Substitutions in an antibody Fv against malvid profilin

The target, profilin from malvids (possibly a single domain of it): MLIAFLFHLFQFKADEITGIMNDFNEPGTLAPTGLYLGGTKYMVIQGEPGAVIRGKKGPGGVTVKKTSMALIIGIYDEPMTPGQCNMIVERLGDYLMEQGL

The starting Fv, with heavy (HC) and light (LC) chains each numbered sequentially: VH: QVQLQESGPGLVKPSQTLSLSCTVSGGSISGPYDVWSWIRQYPGKGLEWIGYILYSGKTDYNPSLKSRITISQHTSENQFSLKLNSVTVADTAVYYCARGNSTAEKYSWQEIWGQGTMVTVSS VL: QSVLTQPPSASGSPGQSVTISCTGTSSDIRDDDYVSWYQHHPGKAPKLIISEFDERPSGVPDRFSGSKSGNTASLTVSGLQAEDEAEYYCSSLAKDIPLVFGGGTKLTVL

Structure prediction before any mutation:
């Protein structure tokens, strides 16, 4: 099950989601090519192998948290900071995992 | 203070295999967010990307060279290597190894380079 | 194999400013939001001087600056000094080729 929180309409492509899942299974596979969501490219920055993927585009970016049953995707831009997005997405992910999800 | 150093023969005969190693010091080849690359510069030309290897052993190669390239990791020696088969004079170049790296805050394209090693392909 | 277009040469006098352009030639490369710049003195390793269009690594003088307009990235070298005479390459993260270099620009300090 995919969960997305967006201020804009996004249409995630199947190959983009496959790329994300491949990086969760084999950390670092997105680093040389970038992370794509809705056709937007983010440069991959250091995440948490197997648990969190983080991407950056200028002052904005993305946090992807994997749970047992879902991907939680937060996309931010100014005035939200990377740390604020990480906190929201990762805390929600931790809560879902505590619930067995 | 990560440093990279290329090593290998400076002269290779046509049709032979060019073999180069890149030794990494002051850091580990095993990090999942590093991209380990080979790049070359033919005399009078610009830089040409050859390929990369990740800590997992996954590689990707420049399509123009793909059929002749093998990039391998040698984790116990903290090295990665390039083999280029069936060389010709057109493979005469300075060969560089390089690292692309990231932190939790930013990504740096090929931020650290070796000094380069000249390889001449000649009879 | 390069999909990034740079002028082959540029020049300026000491103390002046010079701008070197880098334009993408395909939609995947033109739409890439990140370009890096390398300075290459013959006989030495290339040196990363700009990342992410406008970020200077530690130790790079602030007279080097980067910017972007549309599908074109620019490197500006202000207050030109003799040691700035070098080849300059842009590069990007391309979808099909992970690291693409421009053809290079030879900067001459007059």
């Amino acid at each position: 099950m995919l969960i997305a929180f967006l201020f804009h309409l996004f249409q995630f492509k199947a190959d983009e989601i496959t790329g994300i899942m491949n990086d969760f299974n084999e950390p670092g596979t997105l680093a040389p090519t970038g992370l794509y969501l809705g056709g937007t490219k983010y440069m991959v920055i250091q995440g948490e192998p197997g648990a969190v993927i983080r991407g950056k585009k200028g002052p904005g970016g993305v946090t992807v948290k994997k749970t047992s049953m879902a991907l939680i995707i937060g996309i931010y831009d100014e005035p939200m900071t990377p740390g604020q997005c990480n906190m929201i997405v990762e805390r929600l992910g931790d809560y879902l995992m505590e619930q067995g999800l | 203070q990560v440093q990279l150093q290329e090593s290998g023969p400076g002269l290779v005969k046509p049709s032979q295999t060019l073999s180069l190693s890149c030794t990494v010091s002051g850091g580990s080849i095993s990090g999942p967010y590093d991209v380990w690359s080979w790049i070359r510069q033919y005399p009078g030309k610009g830089l040409e990307w050859i390929g990369y290897i990740l800590y997992s052993g996954k590689t990707d190669y420049n399509p123009s060279l793909k059929s002749r390239i093998t990039i391998s990791q040698h984790t116990s020696e903290n090295q990665f290597s390039l083999k280029l088969n069936s060389v010709t004079v057109a493979d005469t170049a300075v060969y560089y190894c390089a690292r692309g790296n990231s932190t939790a805050e930013k990504y740096s394209w090929q931020e650290i380079w070796g000094q380069g090693t000249m390889v001449t392909v000649s009879s | 194999q390069s999909v990034l277009t740079q002028p082959p040469s540029a020049s300026g006098s000491p103390g002046q400013s010079v701008t070197i352009s880098c334009t993408g030639t395909s939609s995947d490369i033109r739409d890439d939001d990140y370009v890096s710049w390398y300075q290459h003195h013959p006989g030495k390793a290339p040196k990363l001087i700009i990342s992410e269009f406008d970020e200077r690594p530690s130790g790079v003088p602030d007279r080097f600056s980067g910017s972007k307009s549309g599908n074109t990235a620019s490197l500006t070298v202000s207050g030109l000094q003799a040691e700035d005479e070098a080849e300059y390459y842009c590069s990007s993260l391309a979808k099909d080729i992970p690291l693409v270099f421009g053809g290079g620009t030879k900067l001459t300090v007059l």

All structures here are models, so every effect on binding is a prediction rather than a measurement.

1. HC Ser102→Gly leaves the affinity prediction flat against the starting design, our first incumbent. In CDR-H3, the serine rests against profilin Ile45, while glycine only grazes Ile45 and Gln46. The pose shifts, and HC Thr103 loses its backbone hydrogen bond to profilin Gln46. New CDR-H1 packing on profilin Gly28, Val44 and Pro49 may compensate. Serine stays.

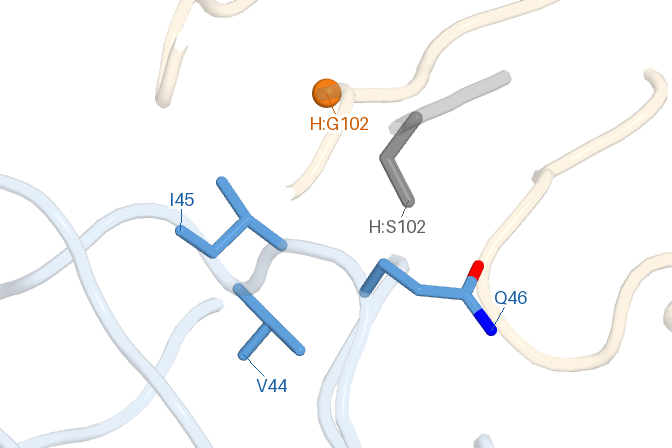
HC Ser102→Gly near profilin Val44, Ile45 and Gln46, with the old side chain gray, the new one orange and the target blue. The close-ups each come from a single predicted structure, whose polar contacts are dashed; the text counts only contacts that most of the models share.

2. Relative to the incumbent, LC Tyr34→Asp is predicted to bind about the same. This CDR-L1 tyrosine lies against profilin Met43 and Lys57 and hydrogen-bonds to the Lys56 backbone. Aspartate keeps only Met43, but a new salt bridge from LC Glu52 to profilin Lys56 may offset the loss. Tyrosine is retained.

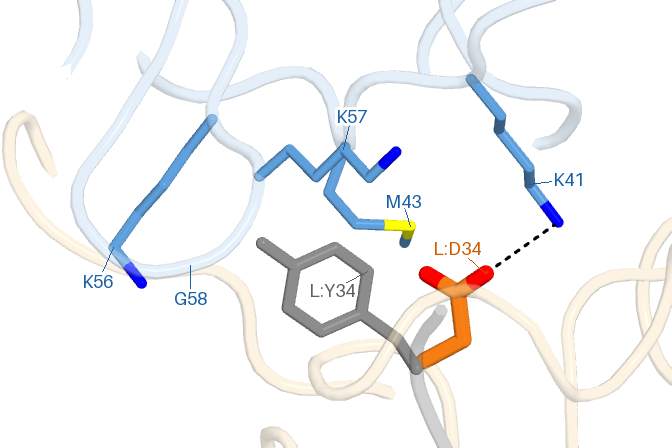
LC Tyr34→Asp beside profilin Met43, Lys56 and Lys57.

3. Predicted affinity for the HC Ser102→Arg, HC Glu105→Arg variant goes down. Both CDR-H3 positions sit by profilin Ile45, and the glutamate also brushes Lys56. Added bulk and positive charge could be unwelcome near that lysine, but the variant cannot be placed reliably, and neither arginine can be blamed alone.

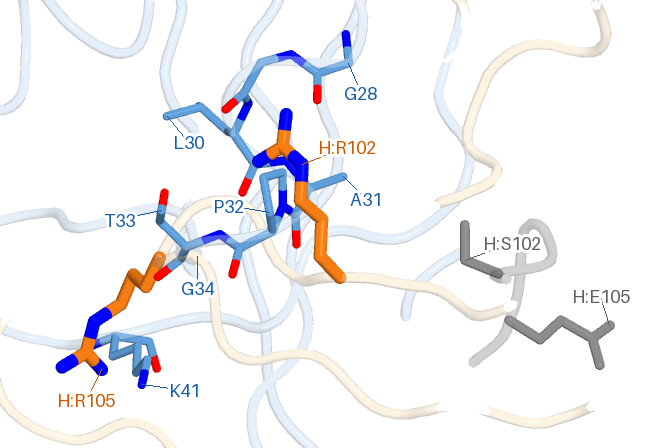
HC Ser102→Arg and Glu105→Arg laid onto the earlier pose, with profilin Gly28 to Gly34 and Lys41.

4. When LC Lys95→Arg is set against the incumbent, their predicted binding is indistinguishable. The CDR-L3 lysine just reaches profilin Tyr36, and arginine finds no lasting partner. Contacts appear elsewhere, including a hydrogen bond from HC Ser102 to the profilin Gln46 backbone, without net benefit. Lysine stays.

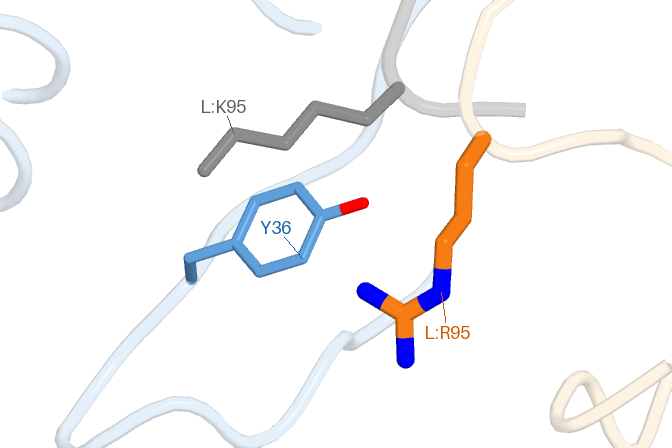
LC Lys95→Arg near profilin Tyr36.

5. With HC Tyr107→Ile, modelled binding comes out about equal to the incumbent's. Isoleucine preserves this CDR-H3 position's packing on profilin Met43 and adds Ile45. In this pose an aliphatic side chain seems to serve those hydrophobic residues as well as a ring does. We keep tyrosine.

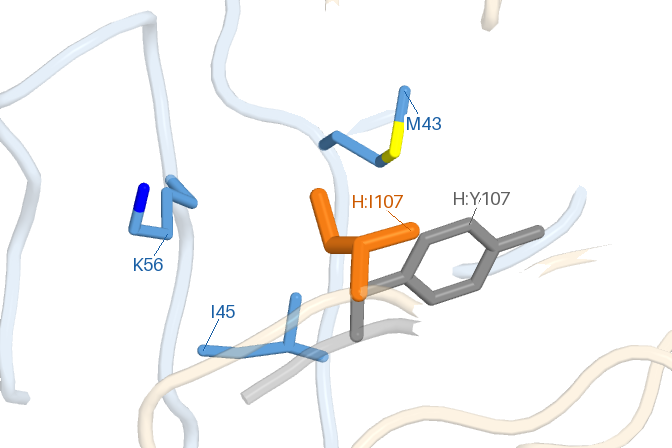
HC Tyr107→Ile by profilin Met43, Ile45 and Lys56, with the old binder laid onto the new pose.

6. For HC Tyr52→Leu with LC Lys95→Leu, the affinity prediction points down. The CDR-H2 tyrosine packs against profilin Pro32, whereas the lysine hardly meets the target. Aromatic rings pair well with proline, so losing the tyrosine is a plausible cause, but the substitutions come together and give no dependable pose.

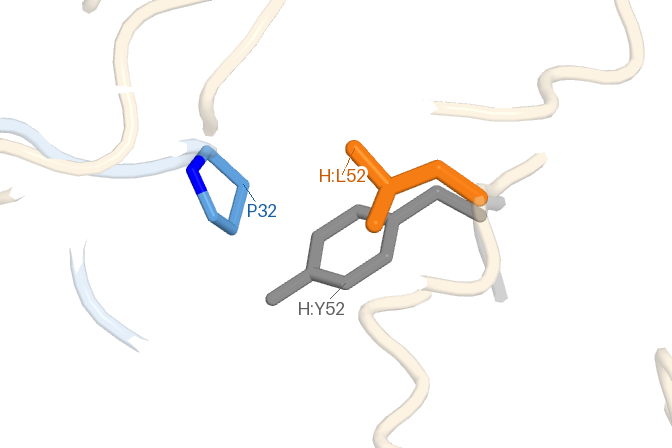
HC Tyr52→Leu laid onto the earlier pose, beside profilin Pro32.

7. Relative to the incumbent, HC Glu105→Gln is predicted to bind worse. The glutamate only skirts profilin Ile45 and Lys56, yet its neutral counterpart leaves the pose uncertain. The contacts do not explain this. Attraction to the target's basic residues might, and would also fit the arginine in variant 3.

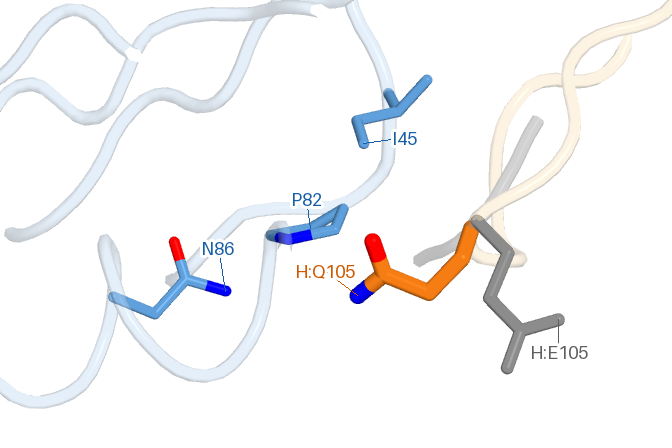
HC Glu105→Gln with profilin Ile45, Pro82 and Asn86.

8. Predicted affinity for the LC Leu93→Gln, LC Lys95→Ser variant falls. In CDR-L3, the leucine sits against profilin Thr33 and makes a backbone hydrogen bond to Lys41. A polar replacement may pack less well there, though the serine could also contribute, and there is no trustworthy pose to inspect.

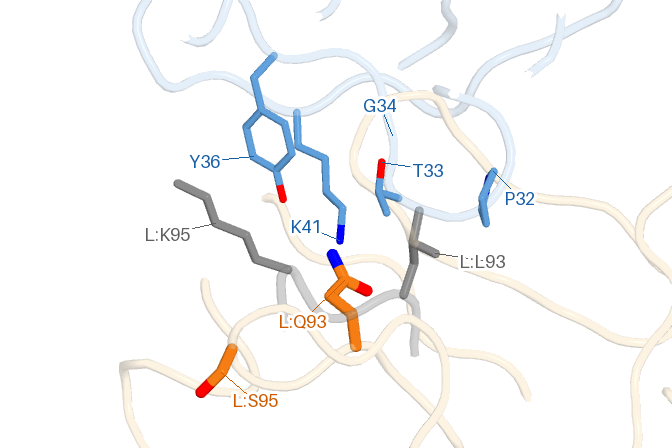
LC Leu93→Gln and Lys95→Ser laid onto the earlier pose, near profilin Thr33, Tyr36 and Lys41.

9. HC Gly100→Arg is set against the incumbent, and its predicted binding is far superior. Neither residue holds a steady contact with profilin, so the effect looks indirect, perhaps through reshaping or stiffening CDR-H3. The pose shifts, and HC Tyr107 leaves profilin Met43 for Ile45, Lys56 and Pro82. LC Tyr34 also leaves Met43, and HC Thr103 loses its backbone bond to profilin Gln46. This variant becomes the incumbent.

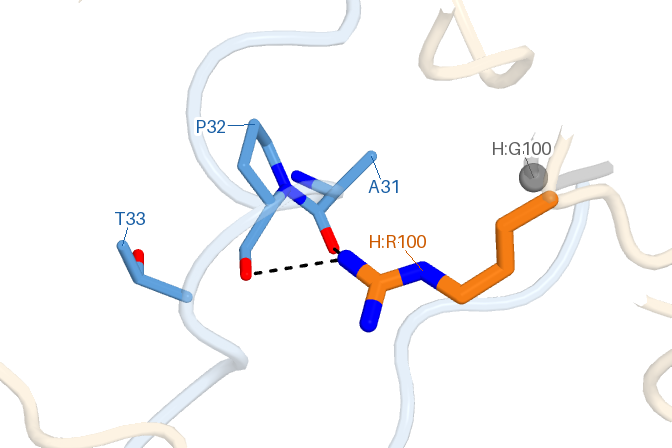
HC Gly100→Arg with profilin Ala31, Pro32 and Thr33.

10. With HC Tyr52→Asn, modelled binding comes out weaker than the new incumbent's. The small amide scarcely reaches profilin Pro32, where the ring packed, and a new contact between LC Leu93 and profilin Met43 does not make up for it. Together with variant 6, this suggests that the proline favors an aromatic partner here.

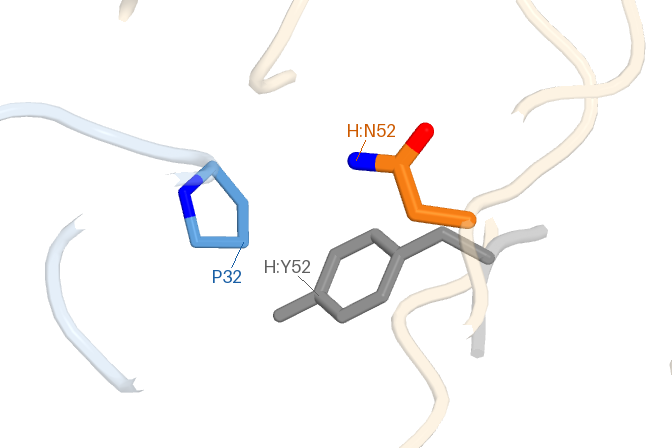
HC Tyr52→Asn beside profilin Pro32.

11. HC Leu54→Lys sends the affinity prediction sharply down. This CDR-H2 leucine also lies against profilin Pro32, and the lysine variant has no reliable pose. The likely cost is a charged group where nonpolar packing is needed.

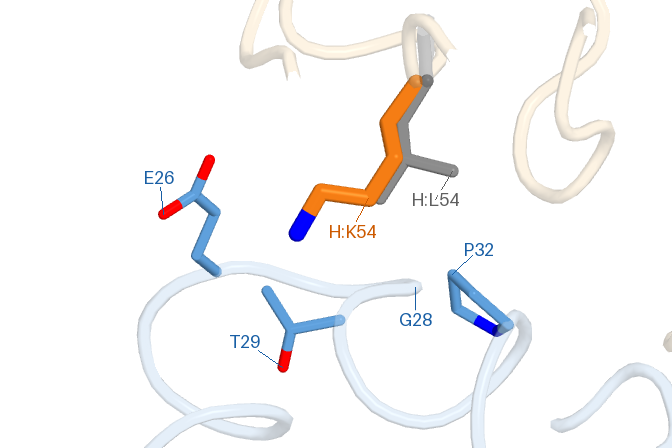
HC Leu54→Lys laid onto the earlier pose, near profilin Glu26, Thr29 and Pro32.

12. Relative to the incumbent, HC Arg100→Asn with LC Glu55→Tyr is predicted to bind far worse. In CDR-L2, the glutamate forms a salt bridge with profilin Lys56 and a hydrogen bond to the Gly58 backbone, while tyrosine merely grazes Gly58. Asparagine, like arginine, makes no steady target contact, but packing on profilin Ile45 passes from HC Ser102 to HC Thr103. Given variant 9, removing the arginine is suspect, although either substitution could contribute.

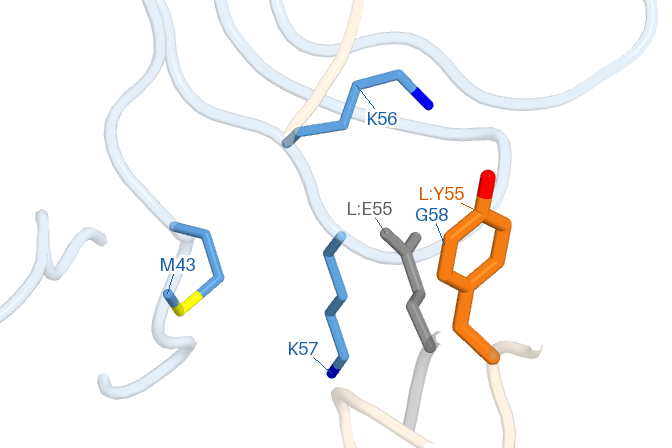
LC Glu55→Tyr near profilin Lys56, Lys57 and Gly58.

13. Predicted affinity for the LC Leu93→Phe, LC Pro98→Tyr variant goes up. Phenylalanine packs on profilin Lys41, giving up leucine's packing on Pro32 and Thr33 and its backbone bond to Lys41. The tyrosine, also in CDR-L3, reaches profilin Pro32 from a previously unengaged position, and LC Tyr34 regains profilin Met43. Both rings plausibly add nonpolar packing, but their shares cannot be separated. The pair is carried forward.

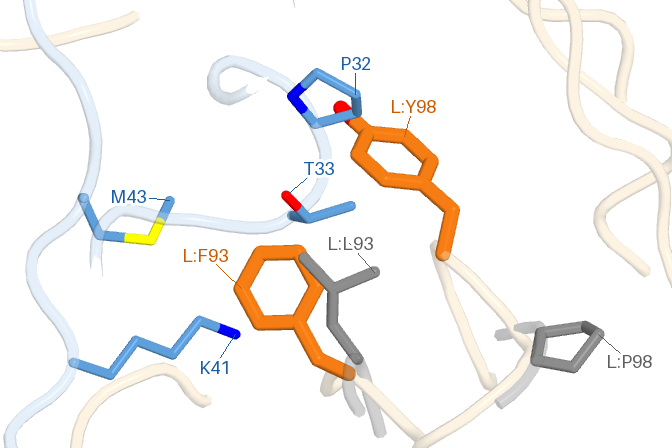
LC Leu93→Phe and Pro98→Tyr with profilin Pro32, Thr33, Lys41 and Met43.

14. Set against this incumbent, HC Tyr107→Leu is inferior in predicted binding. The tyrosine now spans profilin Ile45, Arg54, Lys56 and Pro82, and leucine holds only Lys56 and Pro82. Isoleucine was tolerated in variant 5, but that was before the pose shifted. The present site seems to need the ring's reach.

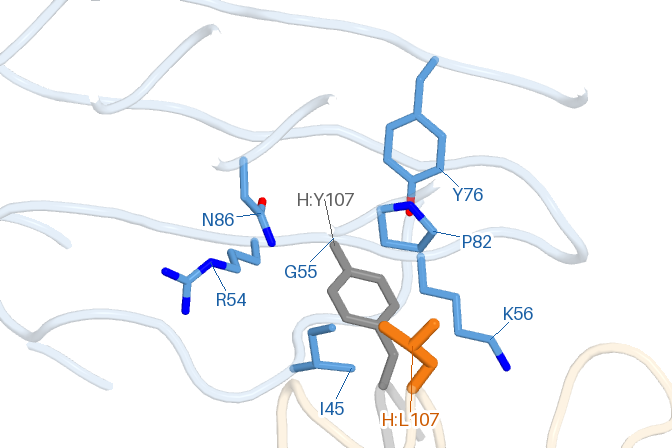
HC Tyr107→Leu among profilin Ile45, Arg54, Lys56 and Pro82.

15. With LC Arg30→Gly and LC Glu55→Pro, modelled binding comes out stronger than the incumbent's. Position 30, in CDR-L1, has no steady target contact before or after, and proline forfeits the salt bridge to profilin Lys56. The gains lie elsewhere: LC Asp32 packs on profilin Lys41 and pairs with Lys57, and LC Phe93 reaches profilin Pro32. The loops may settle differently, though neither substitution can take the credit alone. The lost salt bridge is evidently dispensable here, and both substitutions are kept.

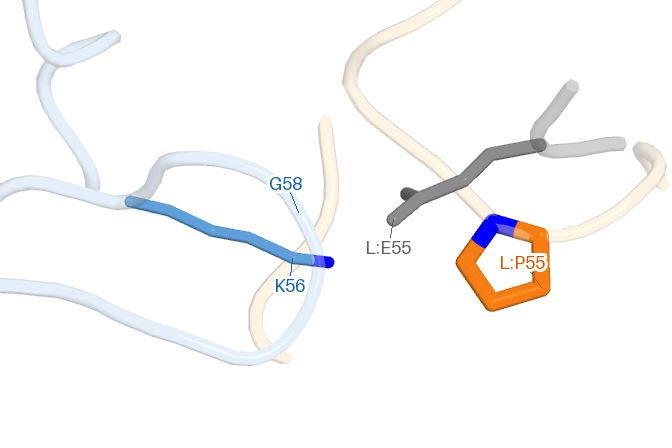
LC Glu55→Pro near profilin Lys56 and Gly58.

16. For HC Tyr33→Arg with HC Tyr107→Phe, the affinity prediction drops steeply. In CDR-H1, arginine trades the ring's packing on profilin Gly28, Gln46, Gly47 and Pro49 for contact with Val44 and a salt bridge to Asp23. Phenylalanine keeps profilin Ile45 and Pro82 but loses Arg54, Lys56 and the hydrogen bond to Asn86. HC Ser56 also stops packing on profilin Glu26. The new salt bridge apparently cannot repay these losses, which we cannot apportion between the substitutions.

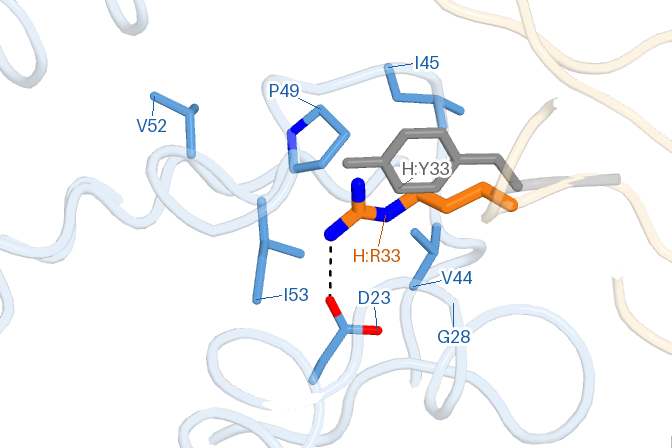
HC Tyr33→Arg with profilin Asp23, Gly28, Val44 and Pro49.

17. Relative to the incumbent, LC Asp32→Glu is predicted to bind much the same. The longer acid keeps the salt bridge to profilin Lys57 and exchanges packing on Lys41 for contact with Thr40 and a hydrogen bond to the Lys41 backbone. Either acid seems to suit this basic patch, and aspartate stays.

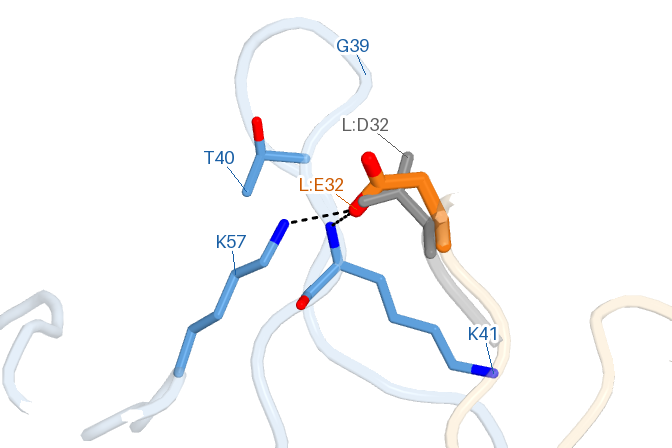
LC Asp32→Glu beside profilin Thr40, Lys41 and Lys57.

The best design is variant 15, which is predicted to bind far better than the starting Fv and has a confidently modelled interface. It carries HC Gly100→Arg together with LC Arg30→Gly, Glu55→Pro, Leu93→Phe and Pro98→Tyr.

Its sequence: VH: QVQLQESGPGLVKPSQTLSLSCTVSGGSISGPYDVWSWIRQYPGKGLEWIGYILYSGKTDYNPSLKSRITISQHTSENQFSLKLNSVTVADTAVYYCARRNSTAEKYSWQEIWGQGTMVTVSS VL: QSVLTQPPSASGSPGQSVTISCTGTSSDIGDDDYVSWYQHHPGKAPKLIISEFDPRPSGVPDRFSGSKSGNTASLTVSGLQAEDEAEYYCSSFAKDIYLVFGGGTKLTVL

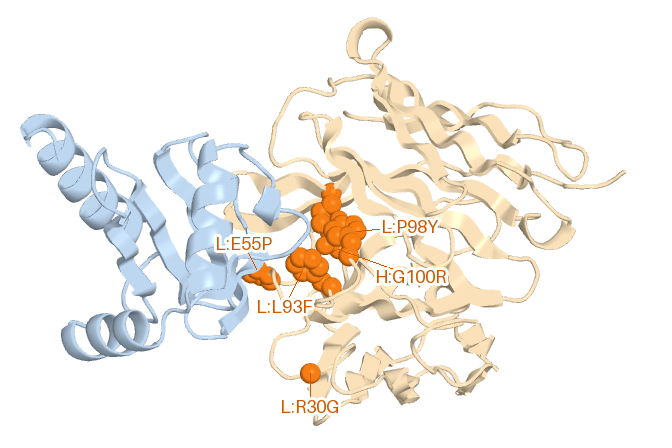
The final complex, with profilin pale blue, the Fv pale orange and the side chains that differ from the start as orange spheres.

The predictions favor a binder that surrounds profilin Pro32 with aromatic and aliphatic side chains, here HC Val35, Tyr52 and Leu54 with LC Phe93 and Tyr98. Profilin Met43 is covered by the rings of HC Trp109 and LC Tyr34, Phe53 and Phe93. Tyrosine is preferred at HC 107, where it spans profilin Ile45, Arg54, Lys56 and Pro82 and hydrogen-bonds to Asn86. It also appears preferable at HC 33, against the target's Gln46 to Pro49 loop.

Polar contacts complete the modelled interface: an acid at LC 32 for profilin Lys57, HC Ser56 for profilin Glu26, and HC Ser102 and Ala104 for profilin Gln46. The predictions also favor arginine at HC 100 and glutamate at HC 105, although neither has direct contacts that explain its value.

They argue against polar or charged replacements at HC 52 and 54, neutralizing HC 105, shortening HC 107 in the final pose, and counting on a new salt bridge to replace broad aromatic packing.